# Shaping a nanobody against a Bacillaceae glutaredoxin domain protein

A tyrosine on a helix near the C-terminus is the landmark of this site on the target, a glutaredoxin domain-containing protein from Bacillaceae. Its ring offers a broad surface for packing, its hydroxyl can form hydrogen bonds, and the starting nanobody surrounds it with CDR1 and CDR3. All structures and outcomes here are computed predictions, and none has been checked by experiment.

Target sequence: MGEYNVVVYTSDSCIHCTKVLELLREWDISFTEKNISQNADFYKEMKEMGVYGAPVTFIDGQQVLGFQKRKLKKYLGIDEVSSYIRQRALSNQN

Starting nanobody: ELQLVESGGGLVQAGGSLTVSCAASGFTSGGIVSHWSRQAPGKERELVATIIFRGIIIYADTVKGRFTISRDNAKNTLYLQMNSLKPEDTAMYYCARVRFLGGIREYWGQGTQVTVSG

Structure prediction before any mutation:
Amino acid sequence: MGEYNVVVYTSDSCIHCTKVLELLREWDISFTEKNISQNADFYKEMKEMGVYGAPVTFIDGQQVLGFQKRKLKKYLGIDEVSSYIRQRALSNQN
Amino acid sequence: ELQLVESGGGLVQAGGSLTVSCAASGFTSGGIVSHWSRQAPGKERELVATIIFRGIIIYADTVKGRFTISRDNAKNTLYLQMNSLKPEDTAMYYCARVRFLGGIREYWGQGTQVTVSG
């Protein structure tokens, strides 16, 4: 509603999990990590949502399976940042 | 409840320095765009300084070299350090945070007045 809620389910020894977390940190996105290797309740949560493998990222309930940079970028609205800045900067010039 | 509260404004002599702050509360994630804007009497609100993802910073030409935007994510606070102040910097200074999921939404504070005399 008014806030992003980004949750990443991860597991130990997971290269794609590492890539997702590194990308979110690079983009300065706050997130909650739920490591299913360290807490079985997190795996149970994942299975209840029909997801059986890490990583999975939820962005305000929108699901991104695995490492999908384009989907993450789209769902986080990063593609719209340049346009927003350009519009605000043009307003300053006039 | 999402709130942005600016503070640190005041009266300062030309050539002086001032830092304004913007505390955010009720936000569970950092916005990927945060900015300071200002509005002088009788003028439109103008973008002053922006910080975006990856820490990329963009300044209006009128403040480059004099103003520095920064943020402290642990304190959920945005800063604007203003040096070499000029009377034309007199304005109400507003912080904003922008969310893009589900459409563009801007969250604004109430503003803090900066008045530069001399």
């Amino acid at each position: 509603m008014g806030e992003y809620n980004v949750v990443v389910y991860t597991s130990d020894s997971c290269i794609h999990c590492t890539k997702v977390l590194e990308l979110l940190r690079e983009w300065d996105i706050s997130f909650t990590e739920k490591n299913i290797s360290q807490n079985a309740d997190f795996y149970k949560e994942m299975k209840e949502m029909g997801v059986y493998g890490a990583p999975v990222t939820f962005i305000d309930g929108q699901q991104v399976l695995g490492f999908q940079k384009r989907k993450l970028k789209k769902y986080l609205g990063i593609d719209e940042v340049s346009s927003y800045i350009r519009q605000r900067a043009l307003s300053n010039q006039n | 409840e999402l709130q942005l509260v600016e503070s640190g404004g005041g009266l300062v002599q030309a050539g002086g320095s001032l830092t304004v702050s913007c505390a955010a509360s009720g936000f569970t994630s950092g916005g990927i765009v945060s900015h300071w804007s200002r509005q002088a009497p009788g003028k439109e609100r103008e973008l002053v300084a922006t910080i975006i993802f990856r820490g990329i910073i963009i300044y209006a030409d009128t403040v480059k070299g004099r103003f520095t935007i920064s943020r402290d994510n642990a304190k959920n606070t945005l800063y604007l350090q203003m040096n070499s102040l000029k009377p034309e910097d007199t304005a109400m200074y507003y912080c904003a945070r922008v969310r893009f999921l589900g459409g563009i939404r801007e969250y604004w504070g109430q503003g803090t007045q900066v008045t530069v005399s001399g």

Numbering runs sequentially along each chain, without an antibody scheme, which makes that tyrosine target Y84. Every swap is in the binder, and each variant is compared with the template, the best design so far.

## CDR1, CDR2 and the target helices

F53Y, in CDR2, is predicted to bind better and becomes the template. Either ring rests against target W27, I78 and V81. The added hydroxyl has no evident partner, so the contacts don't explain the gain.

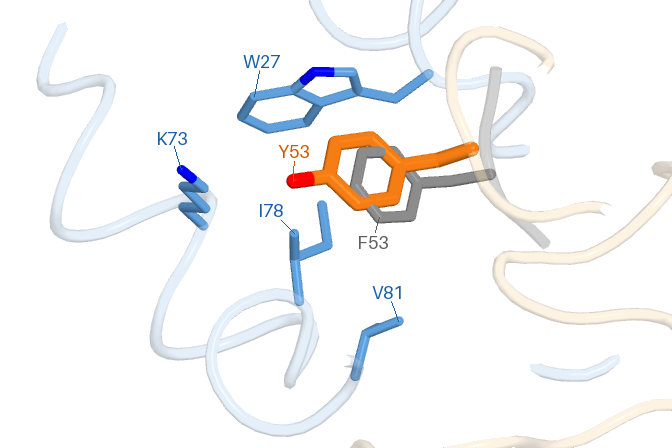
F53Y beside target W27, I78 and V81, with the old side chain gray, the new one orange and target residues blue. Throughout, dashed lines are the polar contacts of just the one model drawn; the text counts only contacts that most of the models share.

With H35I/R97E, computed binding goes down. In the template, CDR1's H35 lies against target Y84 and hydrogen-bonds to it, while CDR3's R97 only grazes target E3. The variant cannot be placed reliably. Isoleucine cannot make that hydrogen bond and glutamate may repel E3, so either swap could be responsible.

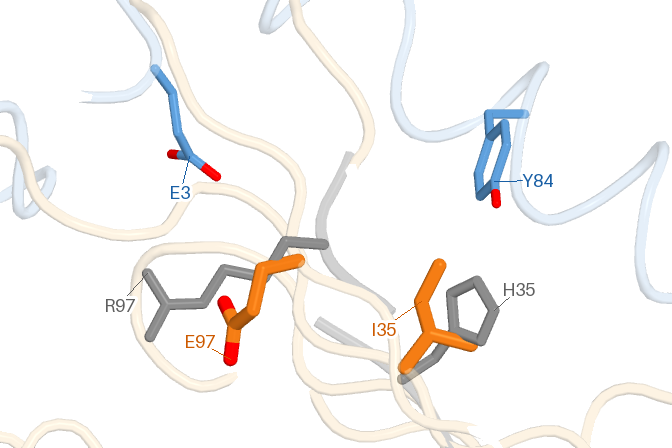
H35I/R97E laid onto the template's pose, near target E3 and Y84.

I32G, in CDR1, lowers predicted affinity. The isoleucine nestles among target Y4, I29, L76 and I78, and without it the model finds no dependable binding mode. Glycine probably leaves this hydrophobic patch uncovered and loosens the loop.

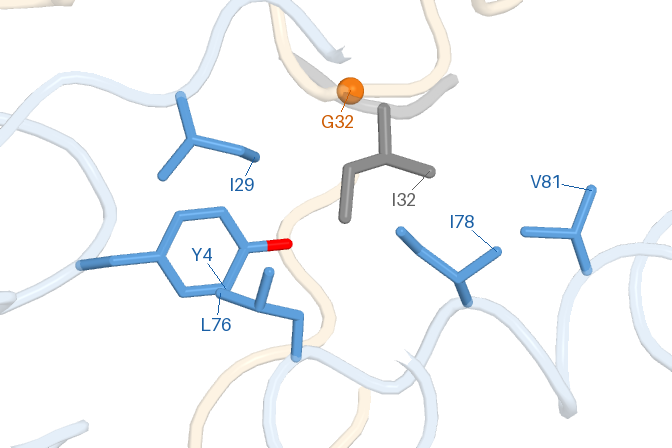
I32G laid onto the template's pose, among target Y4, I29, L76 and I78.

T50F/R99V leaves computed binding about level, and the template stays. In CDR2, T50 touches target I85, whereas phenylalanine also reaches Y84 and R88. In CDR3, valine gives up the arginine's contact with target Y4 and salt bridge to D60, meeting E3 instead. A gain may offset a loss, or both swaps may matter little.

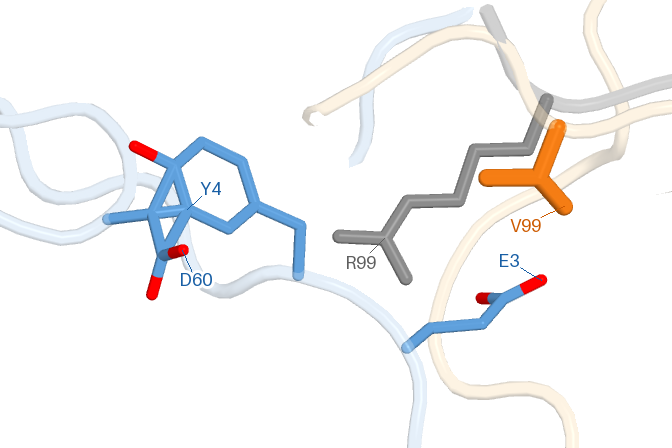
R99V with target E3, Y4 and D60.

Y53A is predicted to diminish binding. A methyl group likely cannot cover target W27, I78 and V81 as the ring does, although the variant's placement is too uncertain to show this.

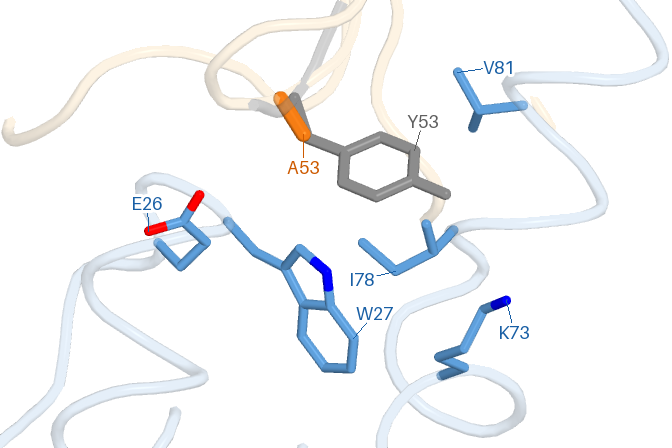
Y53A with target W27, I78 and V81.

## CDR3 and CDR2 along the Y84 helix

Predicted affinity decreases sharply with V98Q. This CDR3 valine sits against target Y84, and the glutamine variant yields no trustworthy complex. A longer, polar side chain seems poorly suited to a snug spot beside the ring.

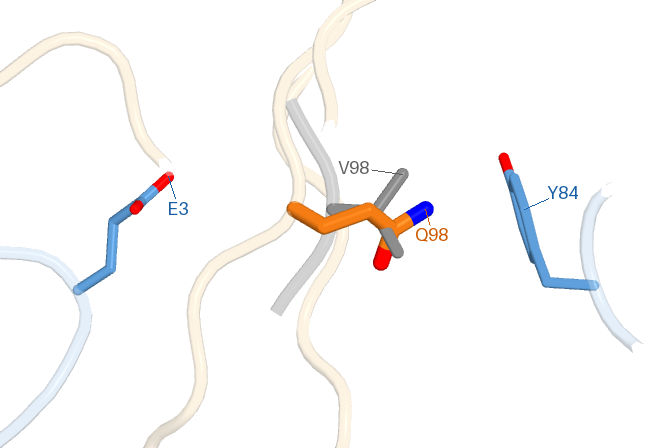
V98Q laid onto the template's pose, with target E3 and Y84.

Y53I/E106A is far inferior by the score. It removes both the ring facing target W27, I78 and V81 and a CDR3 glutamate that hydrogen-bonds to target Y84 and forms a salt bridge with R88. No convincing arrangement emerges, and the cost cannot be divided between the swaps.

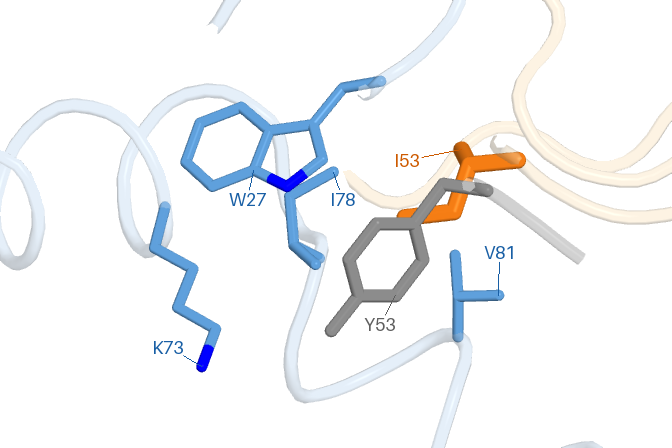
Y53I with target W27, I78 and V81.

## The patch around target Y4 and I59

I58Y/L101I raises predicted affinity, and both swaps are carried forward. In CDR2, I58 scarcely reaches target I85, while tyrosine settles against it, as binder I52 now does too. In CDR3, L101 contacts target I59, D60 and Y75, whereas isoleucine meets Y4, I59 and L76. Improved hydrophobic fit at either position may outweigh the loss of binder R99's salt bridge to target D60.

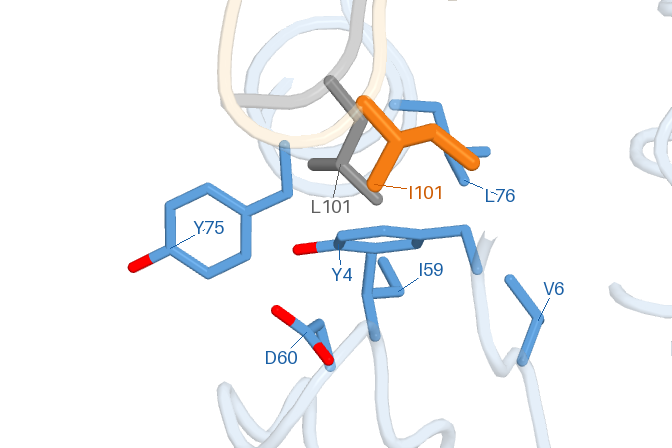
L101I among target Y4, I59, D60, Y75 and L76.

I101L/Y107H is predicted to bind worse. The restored leucine keeps target Y4 and I59 but trades L76 for D60, and CDR3 position 107 has no lasting target contact with either side chain. This fits a preference for isoleucine at 101, but neither variant tests that swap alone.

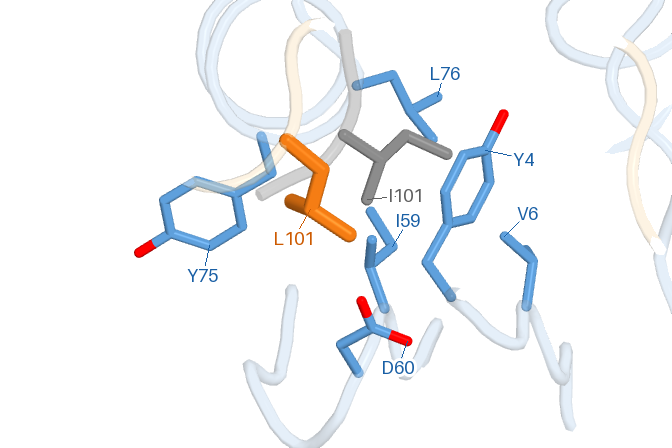
I101L among target Y4, I59, D60 and L76.

## Around target Y84 and W27

Computed binding drops steeply with V98E/E106K. Both original residues lean on target Y84, and binder E106 also pairs with target R88. The variant has no reliable orientation, plausibly because one swap crowds a charge against the ring and the other points a lysine at an arginine.

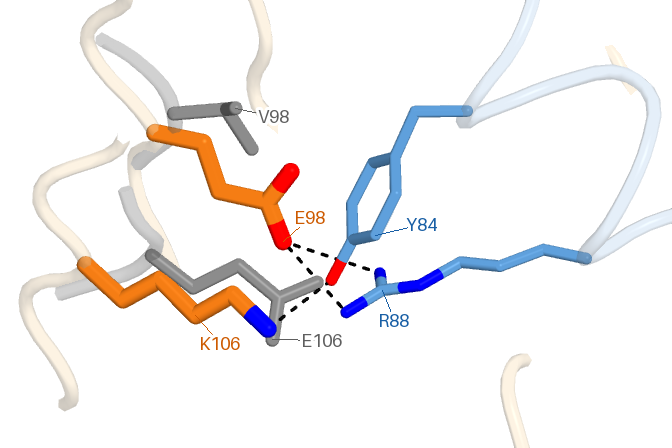
V98E/E106K with target Y84 and R88.

Y53R/I104L is predicted to bind far worse. In this template, binder Y53 covers target W27, D28, I78 and V81, while CDR3's I104 flanks target Y84. Arginine may suit the largely nonpolar patch poorly, and leucine's different branching may disturb the fit at Y84. The modelled complex is too uncertain to say.

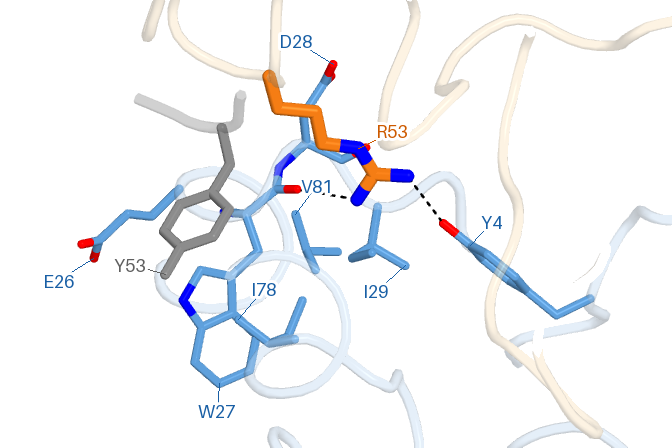
Y53R with target W27, D28, I78 and V81.

Y53D causes a large fall in predicted affinity, with no well-defined complex. Aspartate lacks the surface to cover target W27, I78 and V81, and its charge is probably unwelcome near target E26 and D28.

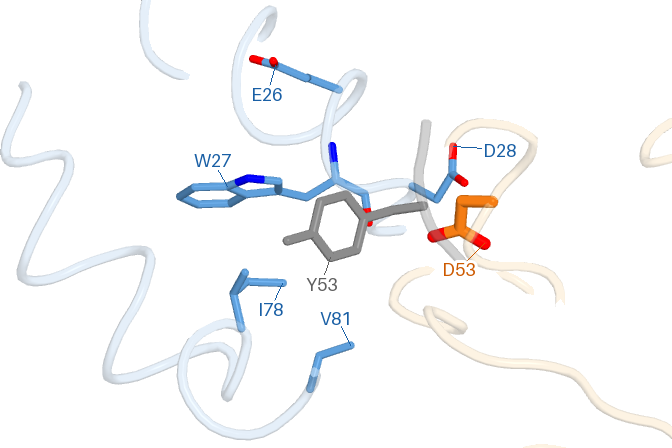
Y53D laid onto the template's pose, with target E26, W27, D28, I78 and V81.

For Y53W/F100Y, computed binding goes down a long way. CDR3's F100 normally fits among target G77, E80, V81 and Y84, where an added hydroxyl may lack room or a partner. Tryptophan could equally be too bulky beside target W27. The model cannot settle on a placement, even though both positions stay aromatic.

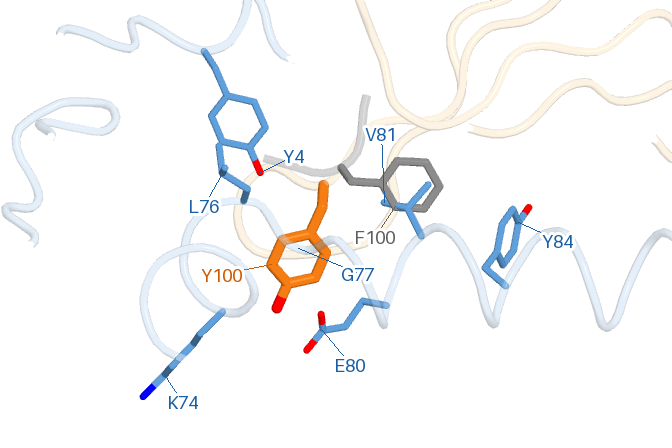
F100Y among target G77, E80, V81 and Y84.

H35W is predicted to diminish binding greatly. Tryptophan still touches target Y84 and extends to R88, but the histidine's hydrogen bond to Y84 is gone. So is the backbone hydrogen bond from binder framework residue L47 to target N92, suggesting that the larger ring shifts the nanobody's seat on the helix.

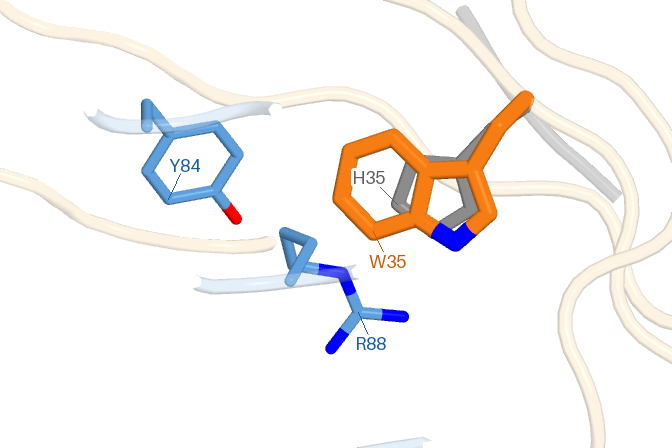
H35W with target Y84 and R88.

## The acidic rim at target D60 and E3

G102R is predicted to boost binding and joins the template. The CDR3 glycine makes no consistent contact, whereas arginine lies along target D60 and forms a salt bridge with it. Binder F27 also comes to rest on target E3. The likely benefit is a complementary charge at a previously unused position.

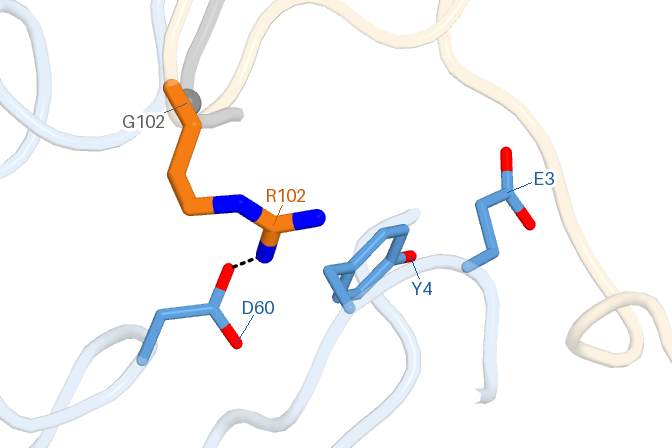
G102R with target E3, Y4 and D60.

Y53F/R99H is superior by the score, so both swaps are kept. Phenylalanine retains target W27, D28 and I78 but loses V81. Where R99 simply touches target E3, histidine also hydrogen-bonds to its backbone and lies against Y4. Since tyrosine was preferred at 53 earlier, histidine is a plausible source of the gain, but the background has changed and neither swap is isolated here.

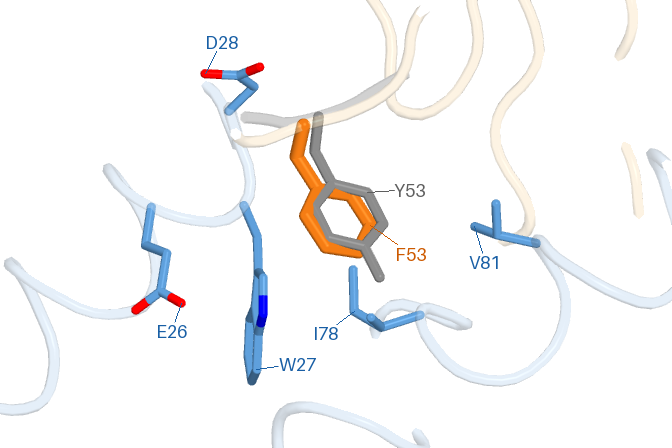
Y53F with target W27, D28, I78 and V81.

With T28L, in CDR1, predicted affinity decreases markedly. Threonine hydrogen-bonds to target E3 and S30, and its backbone also bonds to E3, while leucine merely brushes S30. Binder H99 loses its bond to the E3 backbone as well. This rim appears to need the polar network, and a renewed salt bridge from binder R102 to target D60 does not make up for it.

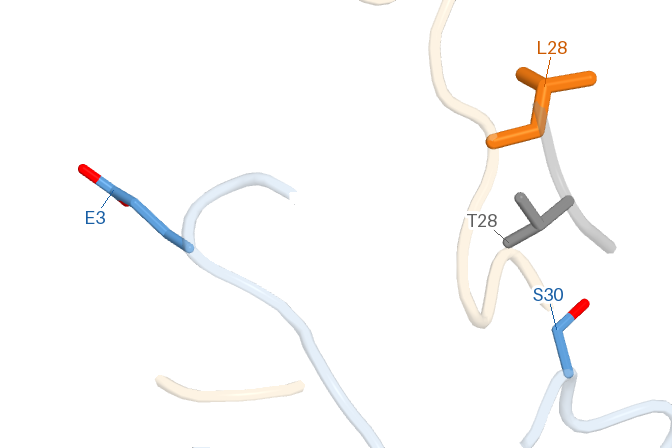
T28L with target E3 and S30.

## The interface as a whole

The best design is the template left by Y53F/R99H. With position 53 back to phenylalanine, it differs from the start by I58Y/R99H/L101I/G102R. It is predicted to bind far better than the starting nanobody, with moderate confidence in the modelled interface.

Final nanobody: ELQLVESGGGLVQAGGSLTVSCAASGFTSGGIVSHWSRQAPGKERELVATIIFRGIIYYADTVKGRFTISRDNAKNTLYLQMNSLKPEDTAMYYCARVHFIRGIREYWGQGTQVTVSG

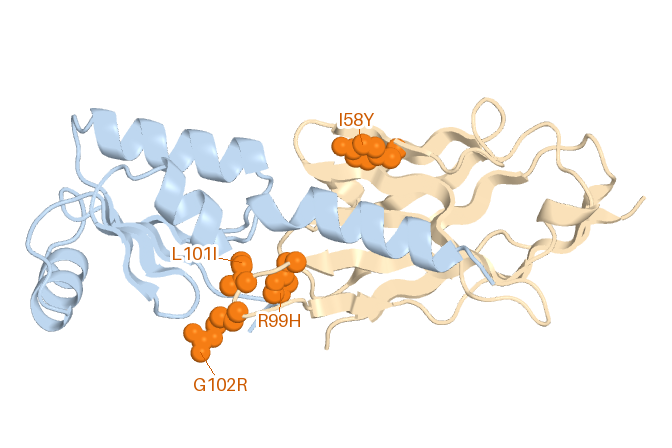
The final complex, with the target pale blue, the binder pale orange and side chains that differ from the start as orange spheres.

The predictions favor enclosing target Y84 with nonpolar binder residues (V98, F100 and I104) and hydrogen-bond partners (H35 and E106), with E106 also pairing with target R88. Single swaps support V98 and H35, while the others were changed only in pairs. The neighboring hydrophobic surface favors isoleucine at binder position 32 and phenylalanine or tyrosine at 53. Binder Y58 and I101 are favored as a pair, covering target I85 and the patch around I59.

At the acidic rim, the predictions favor a small hydrogen-bonding threonine at binder position 28 and arginine at 102, with more tentative support for histidine at 99. They argue against trimming 32 or 53, placing an acid at 53, putting a long polar side chain at 98, enlarging 35 to tryptophan, or replacing the hydroxyl at 28 with hydrophobic bulk.